# Changing an antibody Fv against phytoene synthase

The target is phytoene synthase from Sphingomonas, possibly a single domain of it: MFNIDDAMADVVLKARDPALAAIKLAWWREQLQALDVTPPPAEPRLRAVSDHLIRNGVSGEQVSALEDGWLGVLHRDFDSASARGLILFGLLAQLLGEQKTEFQDLGRAWARADLARRTGETEWLRQGERTRVRVRRRMRPLTALAALALRDEERGFPLEPERTPGRSWALLRHRVSGRL

The starting Fv, numbered sequentially along each chain: VH: EVKLHQSGAELVNPGASVKISCKAPGYTFTVPTMEWVKQRPGHGLEWIGEINLSVGYTNYNEKFKDKATFTADTSSNTAYMQLSSLTSDDSAVYYCAKRSIVYWGQGTTVTVSS VL: DIELTQSPSSMYASLGERVTITCKASQDVVIYFNWFQQKPGKSPKTLIYHASKLMDGVPSRFSGSGSGQDYSLIISSLEFEDMGIYYCLQYWKKPRTFGGGTKLELK

Predicted starting complex, target first:
């Protein structure tokens, strides 16, 4: 799932022409939707979705909703752009058999920080609604991404470098306590 | 090939509420996004908004944010739209649609009596 | 909101005639653009999606073209069953918006 999101990110964030980026996003949406009714093409990321997600109860149609999030990035529609994270976290929670609604704010926070790190643009790092939660152990690998995102929101710019002691400590604290 | 089935026609009094359903066939475990459209003579077609049934994300056209409320039952692949505080302006045919308004439901006629 | 200006609002055409319906968007909608047909008392039926892609089961006499702000629906040889109202739709930005319709009548 993250591999498809990265493919769409490359289409949007590395594009010189927004119209060409949008056409490529439409192609990804169609290919993902087609996985529900036809065998995957040779493309490795589409094969992975077919082999691992569809067989485990996440449809290609569900994954294709990531396109709306990346169109939001192209349009600078901050609600749609952060909803990308809500969609990702909700579908991953579904794969793990967890309740999707507990992680909506965490998914949005992750998406905002992810965009801020990918682009260097301060406006993506917006404070959002935050529900304080203690996360179950099996979800902590996913919600660790949100723990780092919330740390980035609190610290602001310039963004903390990757692999600092502070980020390692935040990950360890979340792994042990489950707190956000 | 895939057919969206909407609930039947409604005749309602002004000021009441109505709830319209839209059910996708059970060939998939979840219908991710359902969109809603209003059609009224003289006013054309209007997009009301959308709900992602998988994750509960909603997005409303500003014109309808105080009129329409979307809910869903993911176990039955059913989306719902509730219209509140009905007036004669709410008398219309309401459609559900999916895949960026490629597949359409059969429509639900709502008539608000004067 | 992106405004779609559809032309003509109505027209008469003879069987076998080539028919062109146009839709102009107030801003670039790339290829996020559909055409659909609605007959009286019926639900809409999508003919074209992504500006130029023909839906399964739609006769090949229908085609779509355009990019940016200018889009056309073409019926290469009009048949009796093609009577009805044709609409354009953009889904580039939310809210989704629709053209005003083109009523196509025989004669």
């Amino acid at each position: 799932m993250f591999n498809i999101d990265d493919a769409m990110a490359d289409v949007v964030l590395k594009a010189r022409d927004p119209a060409l980026a949008a056409i490529k996003l439409a192609w990804w949406r169609e290919q993902l939707q087609a996985l529900d009714v036809t065998p995957p093409p040779a493309e490795p990321r589409l094969r992975a979705v077919s082999d691992h997600l569809i067989r485990n109860g996440v449809s290609g149609e569900q994954v294709s909703a990531l396109e709306d999030g990346w169109l939001g990035v192209l349009h600078r529609d901050f609600d749609s752009a952060s909803a990308r994270g809500l969609i990702l976290f909700g579908l991953l929670a579904q794969l793990l058999g967890e309740q999707k609604t507990e992680f909506q704010d965490l998914g949005r926070a992750w998406a905002r920080a992810d965009l801020a790190r990918r682009t260097g643009e301060t406006e993506w790092l917006r404070q959002g609604e935050r529900t304080r939660v203690r996360v179950r152990r099996r979800m902590r690998p996913l919600t660790a991404l949100a723990a780092l995102a919330l740390r980035d929101e609190e610290r602001g710019f310039p963004l903390e470098p990757e692999r600092t002691p502070g980020r390692s400590w935040a990950l360890l604290r979340h792994r042990v306590s489950g707190r956000l | 090939e895939v057919k969206l089935h909407q609930s039947g026609a409604e005749l309602v009094n002004p000021g009441a509420s109505v709830k319209i359903s839209c059910k996708a066939p059970g060939y998939t475990f979840t219908v991710p996004t359902m969109e809603w459209v209003k059609q009224r003579p003289g006013h054309g077609l209007e997009w009301i908004g959308e709900i992602n049934l998988s994750v509960g994300y909603t997005n409303y056209n500003e014109k309808f944010k105080d009129k329409a409320t979307f809910t869903a039952d993911t176990s039955s692949n059913t989306a719902y739209m509730q219209l509140s505080s009905l007036t004669s302006d709410d008398s219309a045919v309401y459609y559900c649609a999916k895949r960026s308004i490629v597949y359409w439901g059969q429509g639900t006629t709502v008539t608000v009596s004067s | 909101d992106i405004e779609l200006t559809q032309s003509p609002s109505s027209m008469y055409a003879s069987l076998g005639e080539r028919v062109t319906i146009t839709c102009k968007a107030s801003q670039d909608v790339v290829i996020y653009f559909n055409w659909f047909q609605q007959k009286p008392g019926k639900s809409p039926k999508t003919l074209i999606y992504h500006a130029s892609k023909l839906m399964d089961g739609v006769p090949s006499r229908f085609s779509g073209s355009g990019s940016g702000q200018d889009y056309s629906l073409i019926i290469s040889s009009l048949e009796f069953e093609d009577m009805g109202i044709y609409y354009c739709l953009q889904y580039w930005k939310k809210p989704r918006t629709f053209g005003g319709g083109t009523k196509l009548e025989l004669k």

All structures and binding outcomes here are computed predictions, not laboratory measurements.

## Candidate 1

With heavy serine 54 to tyrosine and light lysine 93 to isoleucine, the predicted grip on the target is far looser. In the parent sequence, heavy Ser54 in CDR-H2 hydrogen-bonds to target Gln62, and light Lys93 in CDR-L3 rests against target His75. The variant cannot be placed reliably, so contacts cannot tell us which change matters. Both are dropped.

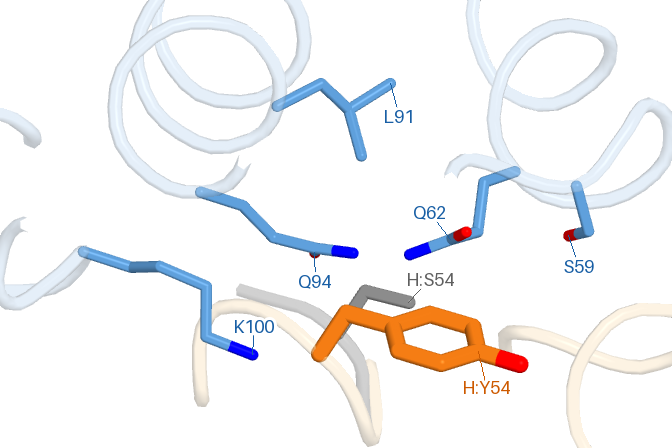
Heavy serine 54 to tyrosine near target Gln62 and Lys100, with the old side chain gray, the new one orange and target residues blue. These views use one predicted model apiece and draw its polar contacts as dashes; a bond that most other predictions lack is treated as absent in the text.

## Candidate 2

Changing heavy serine 100 to tyrosine yields a binder predicted to be tighter than the parent sequence. This CDR-H3 serine only grazes target Arg29, whereas tyrosine lies against target Arg29 and Glu67 and hydrogen-bonds to the latter. Neighboring heavy Arg99 trades some packing for hydrogen bonding to target Ser64. The ring probably fills space that serine leaves empty, and this becomes the parent sequence.

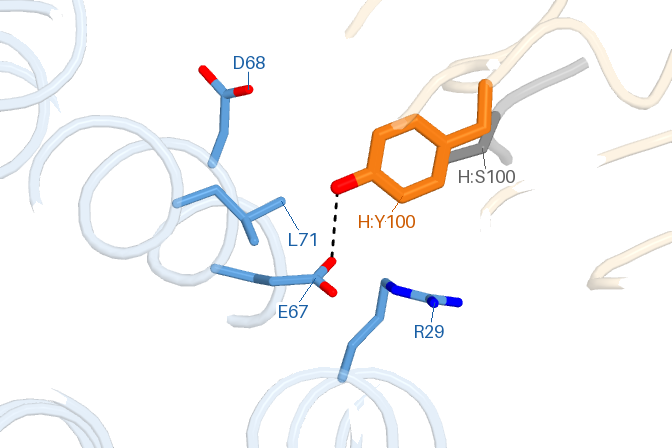
Heavy serine 100 to tyrosine, with target Arg29 and Glu67.

## Candidate 3

Given heavy serine 54 to threonine and heavy asparagine 59 to proline, the variant is expected to bind less well than the parent sequence. Threonine keeps the hydrogen bond to target Gln62, but proline loses asparagine's faint contact with target Asp79 and Ser80. Heavy Arg99 also lets go of target Ser64. Proline may distort the backbone around CDR-H2, though its effect is not isolated. Neither change is kept.

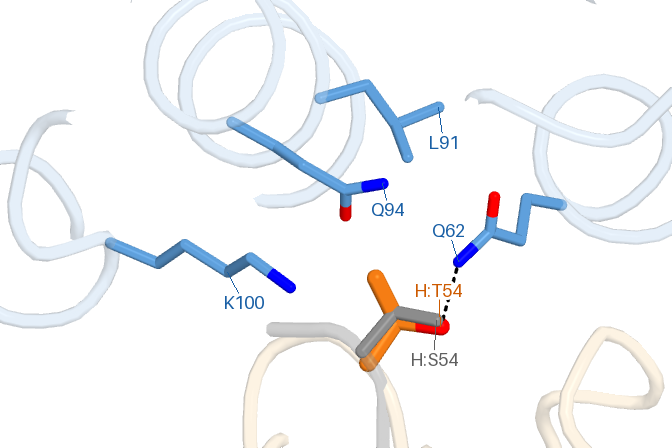
Heavy serine 54 to threonine, with target Gln62 and Lys100.

## Candidate 4

Against the parent sequence, heavy tyrosine 100 to arginine and light tryptophan 92 to histidine sharply lower predicted affinity. No dependable bound structure emerges. Arginine would bring positive charge beside target Arg29, and histidine would cover less of the patch that tryptophan occupies at target Ala22, Leu71 and His75. Either could be costly, and the parent sequence stands.

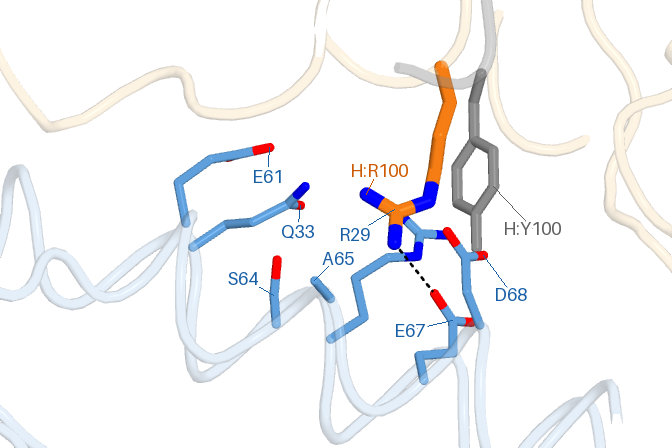
Heavy tyrosine 100 to arginine, with target Arg29, Glu67 and Asp68.

## Candidate 5

Heavy tyrosine 57 to lysine looks, in silico, like a major downgrade in binding. This CDR-H2 tyrosine lies on target Ala83 and Leu86 and hydrogen-bonds to target Asp79. The variant's placement is too uncertain to read new contacts, but a flexible, charged side chain is probably a poor substitute for a ring on that nonpolar surface. Tyrosine stays.

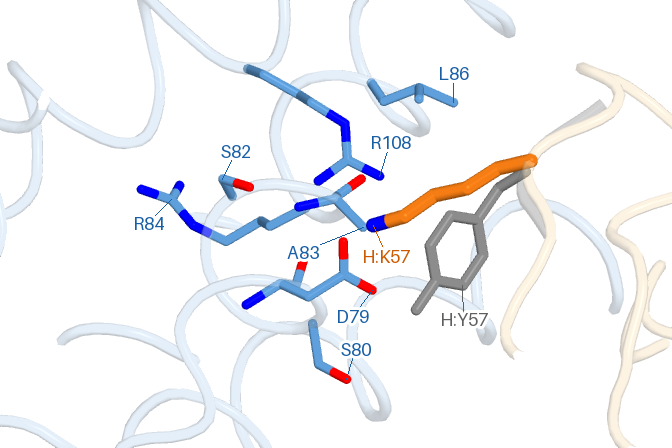
Heavy tyrosine 57 to lysine, overlaid on the earlier design's pose, with target Asp79, Ala83 and Leu86.

## Candidate 6

With heavy phenylalanine 29 to serine and light valine 30 to phenylalanine, the modelled grip is tighter than before. In CDR-H1, heavy Phe29 has no lasting target contact in the parent sequence, and serine brushes target Ser59. In CDR-L1, valine reaches only target Ala19, while phenylalanine spreads across target Pro18, Ala19 and Ala22. Broader nonpolar burial is a plausible reason, though the changes are not tested apart. Both are carried forward.

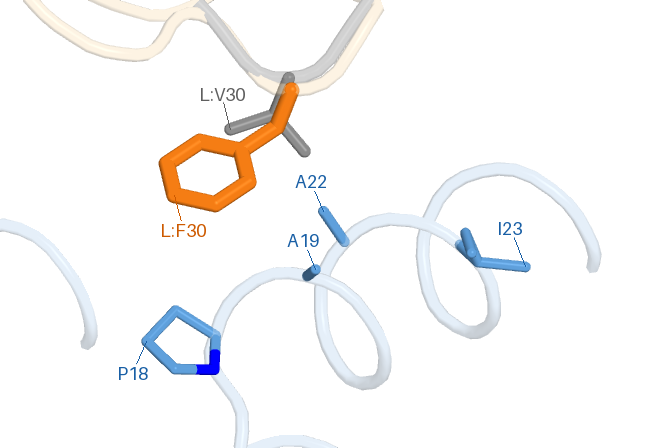
Light valine 30 to phenylalanine, with target Pro18, Ala19 and Ala22.

## Candidate 7

Heavy threonine 30 to valine and heavy tyrosine 57 to asparagine yield a binder predicted to be much looser. Position 30 skims the target with either residue. Asparagine keeps contact with target Leu86 and hydrogen-bonds to target Arg108, but gives up target Asp79 and Ala83. Heavy Arg99 also loses its salt bridge to target Glu61. The new hydrogen bond seems not to repay these losses, and both changes are discarded.

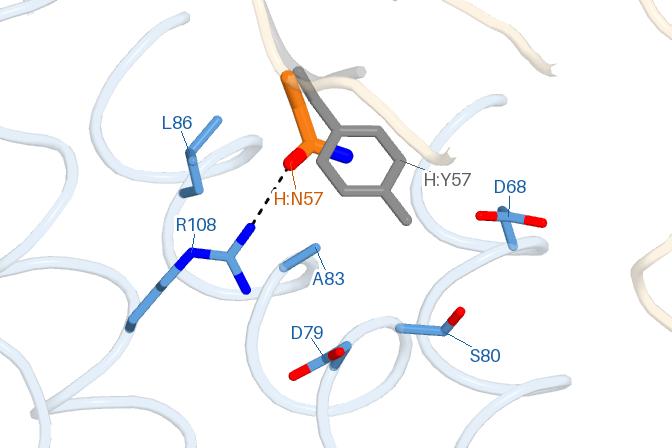
Heavy tyrosine 57 to asparagine, with target Asp79, Ala83, Leu86 and Arg108.

## Candidate 8

Given heavy proline 32 to alanine and heavy asparagine 59 to arginine, the variant is expected to surpass the parent sequence in binding. Alanine sits against target Glu61 and Gln62, as proline does. Where asparagine hardly reaches the target, arginine forms salt bridges with target Asp77 and Asp79 and a hydrogen bond to target Ser80. A long, positive side chain should suit this acidic patch, although alanine may contribute too. Both changes join the parent sequence.

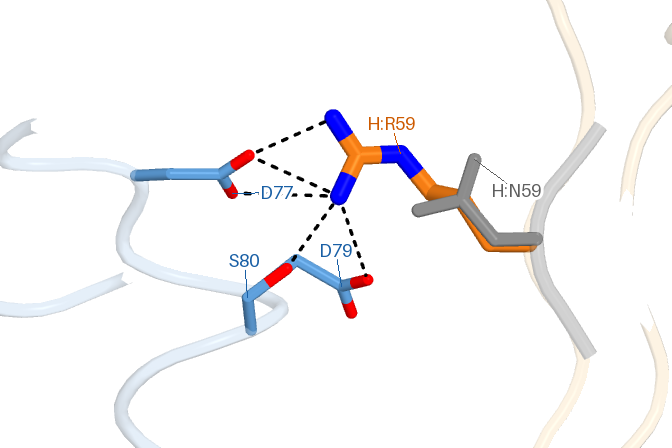
Heavy asparagine 59 to arginine, with target Asp77, Asp79 and Ser80.

## Candidate 9

Relative to the parent sequence, heavy tyrosine 57 to phenylalanine and heavy tyrosine 100 to phenylalanine lower predicted affinity. Both rings keep their packing, but without hydroxyls they lose the hydrogen bonds to target Asp79 and Glu67, respectively. Heavy Arg99 also switches from target Glu61 to Glu67, near the like charge of target Arg29. At least one hydroxyl appears useful, so both tyrosines remain.

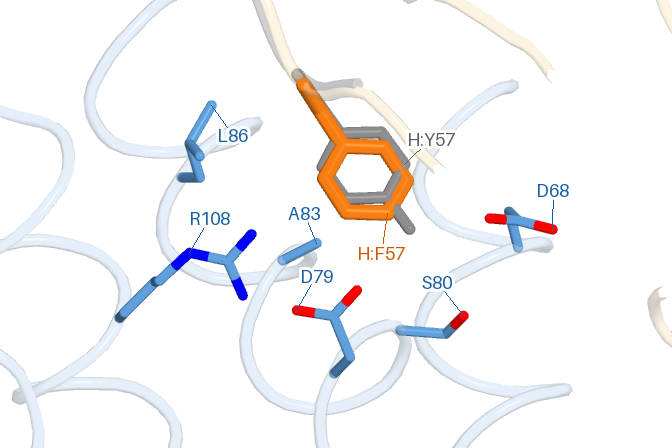
Heavy tyrosine 57 to phenylalanine, with target Asp79, Ala83 and Leu86.

## Candidate 10

Heavy tyrosine 100 to histidine looks like a wash for computed binding. Histidine still lies against target Arg29 but loses both packing and hydrogen bonding with target Glu67. This suggests that a ring against that arginine matters more than the hydroxyl, and points toward position 57 in the previous candidate. The parent sequence keeps tyrosine.

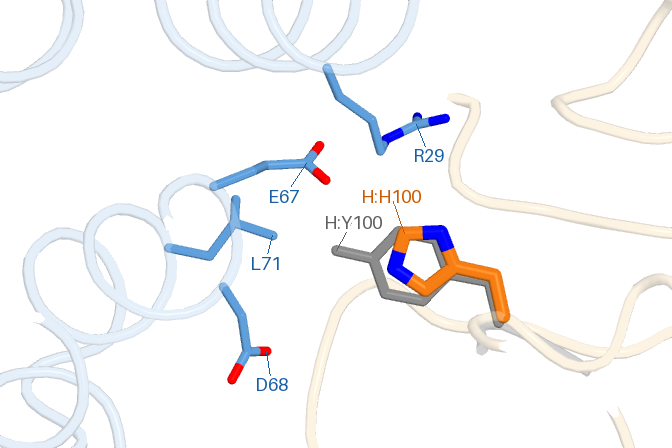
Heavy tyrosine 100 to histidine, with target Arg29 and Glu67.

## Candidate 11

With heavy tyrosine 57 to threonine, the predicted grip is looser than before. Threonine touches target Leu86 but no longer reaches target Ala83 or Asp79. Nearby, heavy Val55 loses target Leu86 and Leu91, and heavy Arg59 loses target Asp79. Tyrosine may therefore help seat the whole loop, and it is retained.

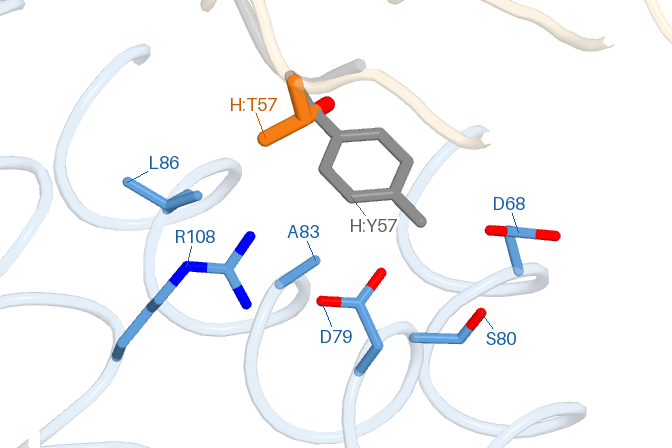
Heavy tyrosine 57 to threonine, with target Asp79, Ala83 and Leu86.

## Candidate 12

Heavy arginine 59 to aspartate yields a binder predicted to be looser than the parent sequence. The salt bridges to target Asp77 and Asp79 give way to negative charge facing negative charge, and the hydrogen bond to target Ser80 disappears. Made alone, this reversal supports the inference that charge matters here. Arginine stays.

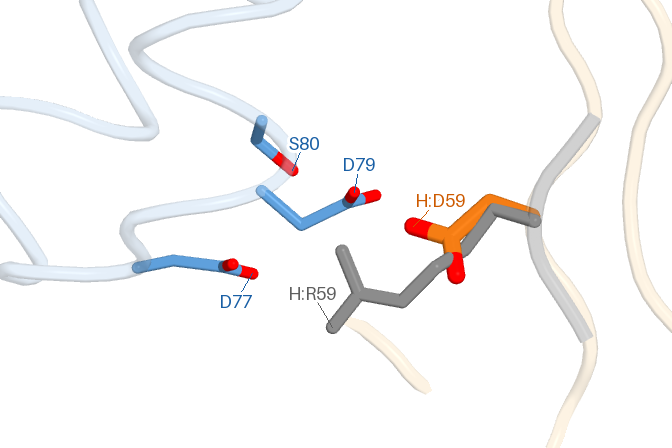
Heavy arginine 59 to aspartate, with target Asp77, Asp79 and Ser80.

## Candidate 13

Given light tyrosine 32 to threonine and light lysine 94 to threonine, the variant is expected to fall far short of the parent sequence in binding. The CDR-L1 tyrosine nestles among target Ala22, Glu67 and Leu71, hydrogen-bonding to Glu67 and the Ala22 backbone. The CDR-L3 lysine pairs with target Asp68 and hydrogen-bonds to target Ser80. The threonines merely graze target Ala22 and Asp77, respectively, and are probably too short to stand in. Neither is kept.

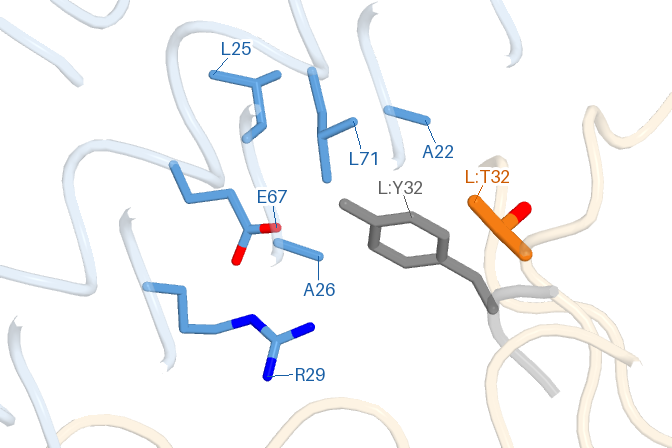
Light tyrosine 32 to threonine, with target Ala22, Glu67 and Leu71.

## Candidate 14

Together, heavy serine 54 to tyrosine and light lysine 53 to histidine leave predicted affinity about level with the parent sequence. Tyrosine keeps the contact with target Gln62 and adds a backbone hydrogen bond to target Lys100. Histidine, in CDR-L2, loses lysine's salt bridge to target Glu30. The effects may be small or may cancel, and neither change is adopted. Tolerance of tyrosine here casts suspicion on light Ile93 in candidate 1, though the parent sequences differ.

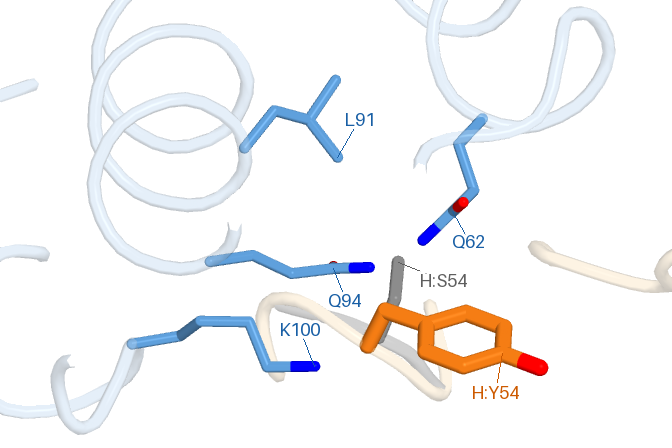
Heavy serine 54 to tyrosine, with target Gln62 and Lys100.

## Candidate 15

Heavy serine 54 to histidine makes little difference to computed binding. Like serine, histidine rests against target Gln62, and it adds a backbone hydrogen bond to target Lys100. The position seems to have room for a ring without rewarding one, so serine remains.

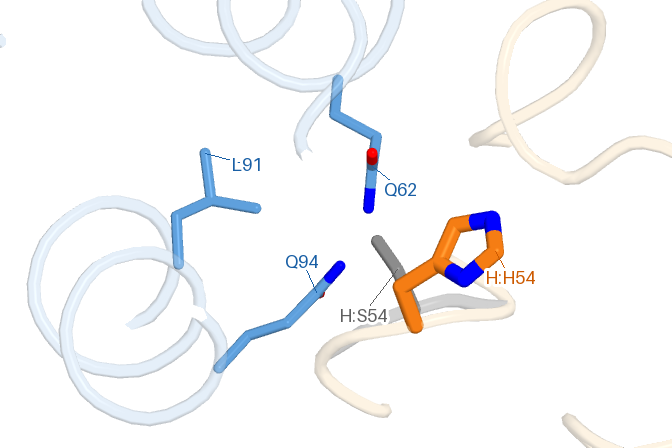
Heavy serine 54 to histidine, with target Gln62, Leu91 and Gln94.

## Candidate 16

With heavy arginine 59 to asparagine and light tyrosine 32 to phenylalanine, the modelled grip is far looser. Asparagine gives up the salt bridges to target Asp77 and Asp79. Phenylalanine still lies on target Ala22 and Leu71 but cannot make tyrosine's hydrogen bonds to target Glu67 and the Ala22 backbone. Both polar losses plausibly contribute, in unknown proportions, and both changes are dropped.

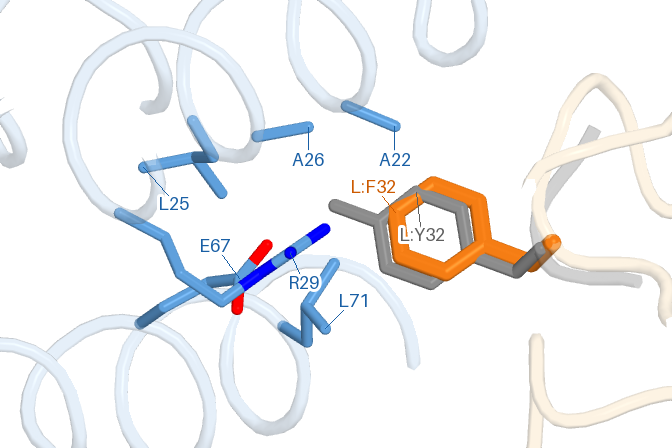
Light tyrosine 32 to phenylalanine, with target Ala22, Glu67 and Leu71.

## What the target wants

The best design is candidate 8, predicted to bind far better than the start through a confidently modelled interface. It carries heavy Ser29, Ala32, Arg59 and Tyr100, and light Phe30.

Its sequence is: VH: EVKLHQSGAELVNPGASVKISCKAPGYTSTVATMEWVKQRPGHGLEWIGEINLSVGYTRYNEKFKDKATFTADTSSNTAYMQLSSLTSDDSAVYYCAKRYIVYWGQGTTVTVSS VL: DIELTQSPSSMYASLGERVTITCKASQDVFIYFNWFQQKPGKSPKTLIYHASKLMDGVPSRFSGSGSGQDYSLIISSLEFEDMGIYYCLQYWKKPRTFGGGTKLELK

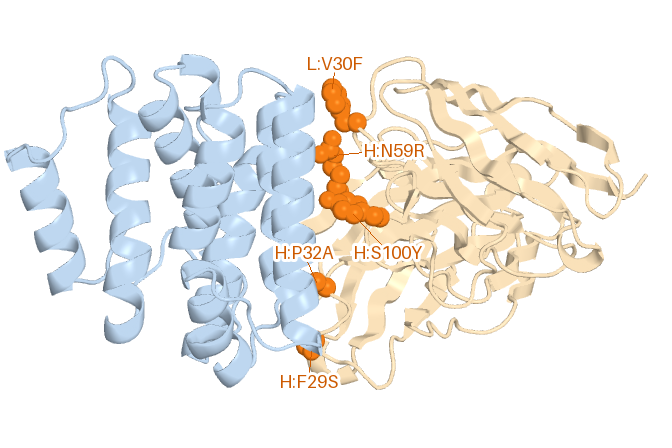
The final complex, with the target pale blue, the binder pale orange and side chains that differ from the start as orange spheres.

The predictions favor aromatic rings on the target's helices. Heavy 57 does best as tyrosine, covering target Ala83 and Leu86 while hydrogen-bonding to Asp79. Heavy 100 suits tyrosine or histidine against target Arg29. Light Phe30, Tyr32 and Trp92 cover the surface around target Ala22 and Leu71, though each is tested only alongside another change.

They also favor positive charge facing the target's acids, most clearly heavy Arg59 at target Asp77 and Asp79. In the final model, heavy Lys98 and Arg99 pair with target Glu61, and light Lys94 and Arg96 with target Asp68. Heavy 54 is comparatively permissive.

The predictions argue against an acid at heavy 59 and short or charged residues at heavy 57. Less certainly, they argue against shrinking light Tyr32 or removing its hydroxyl.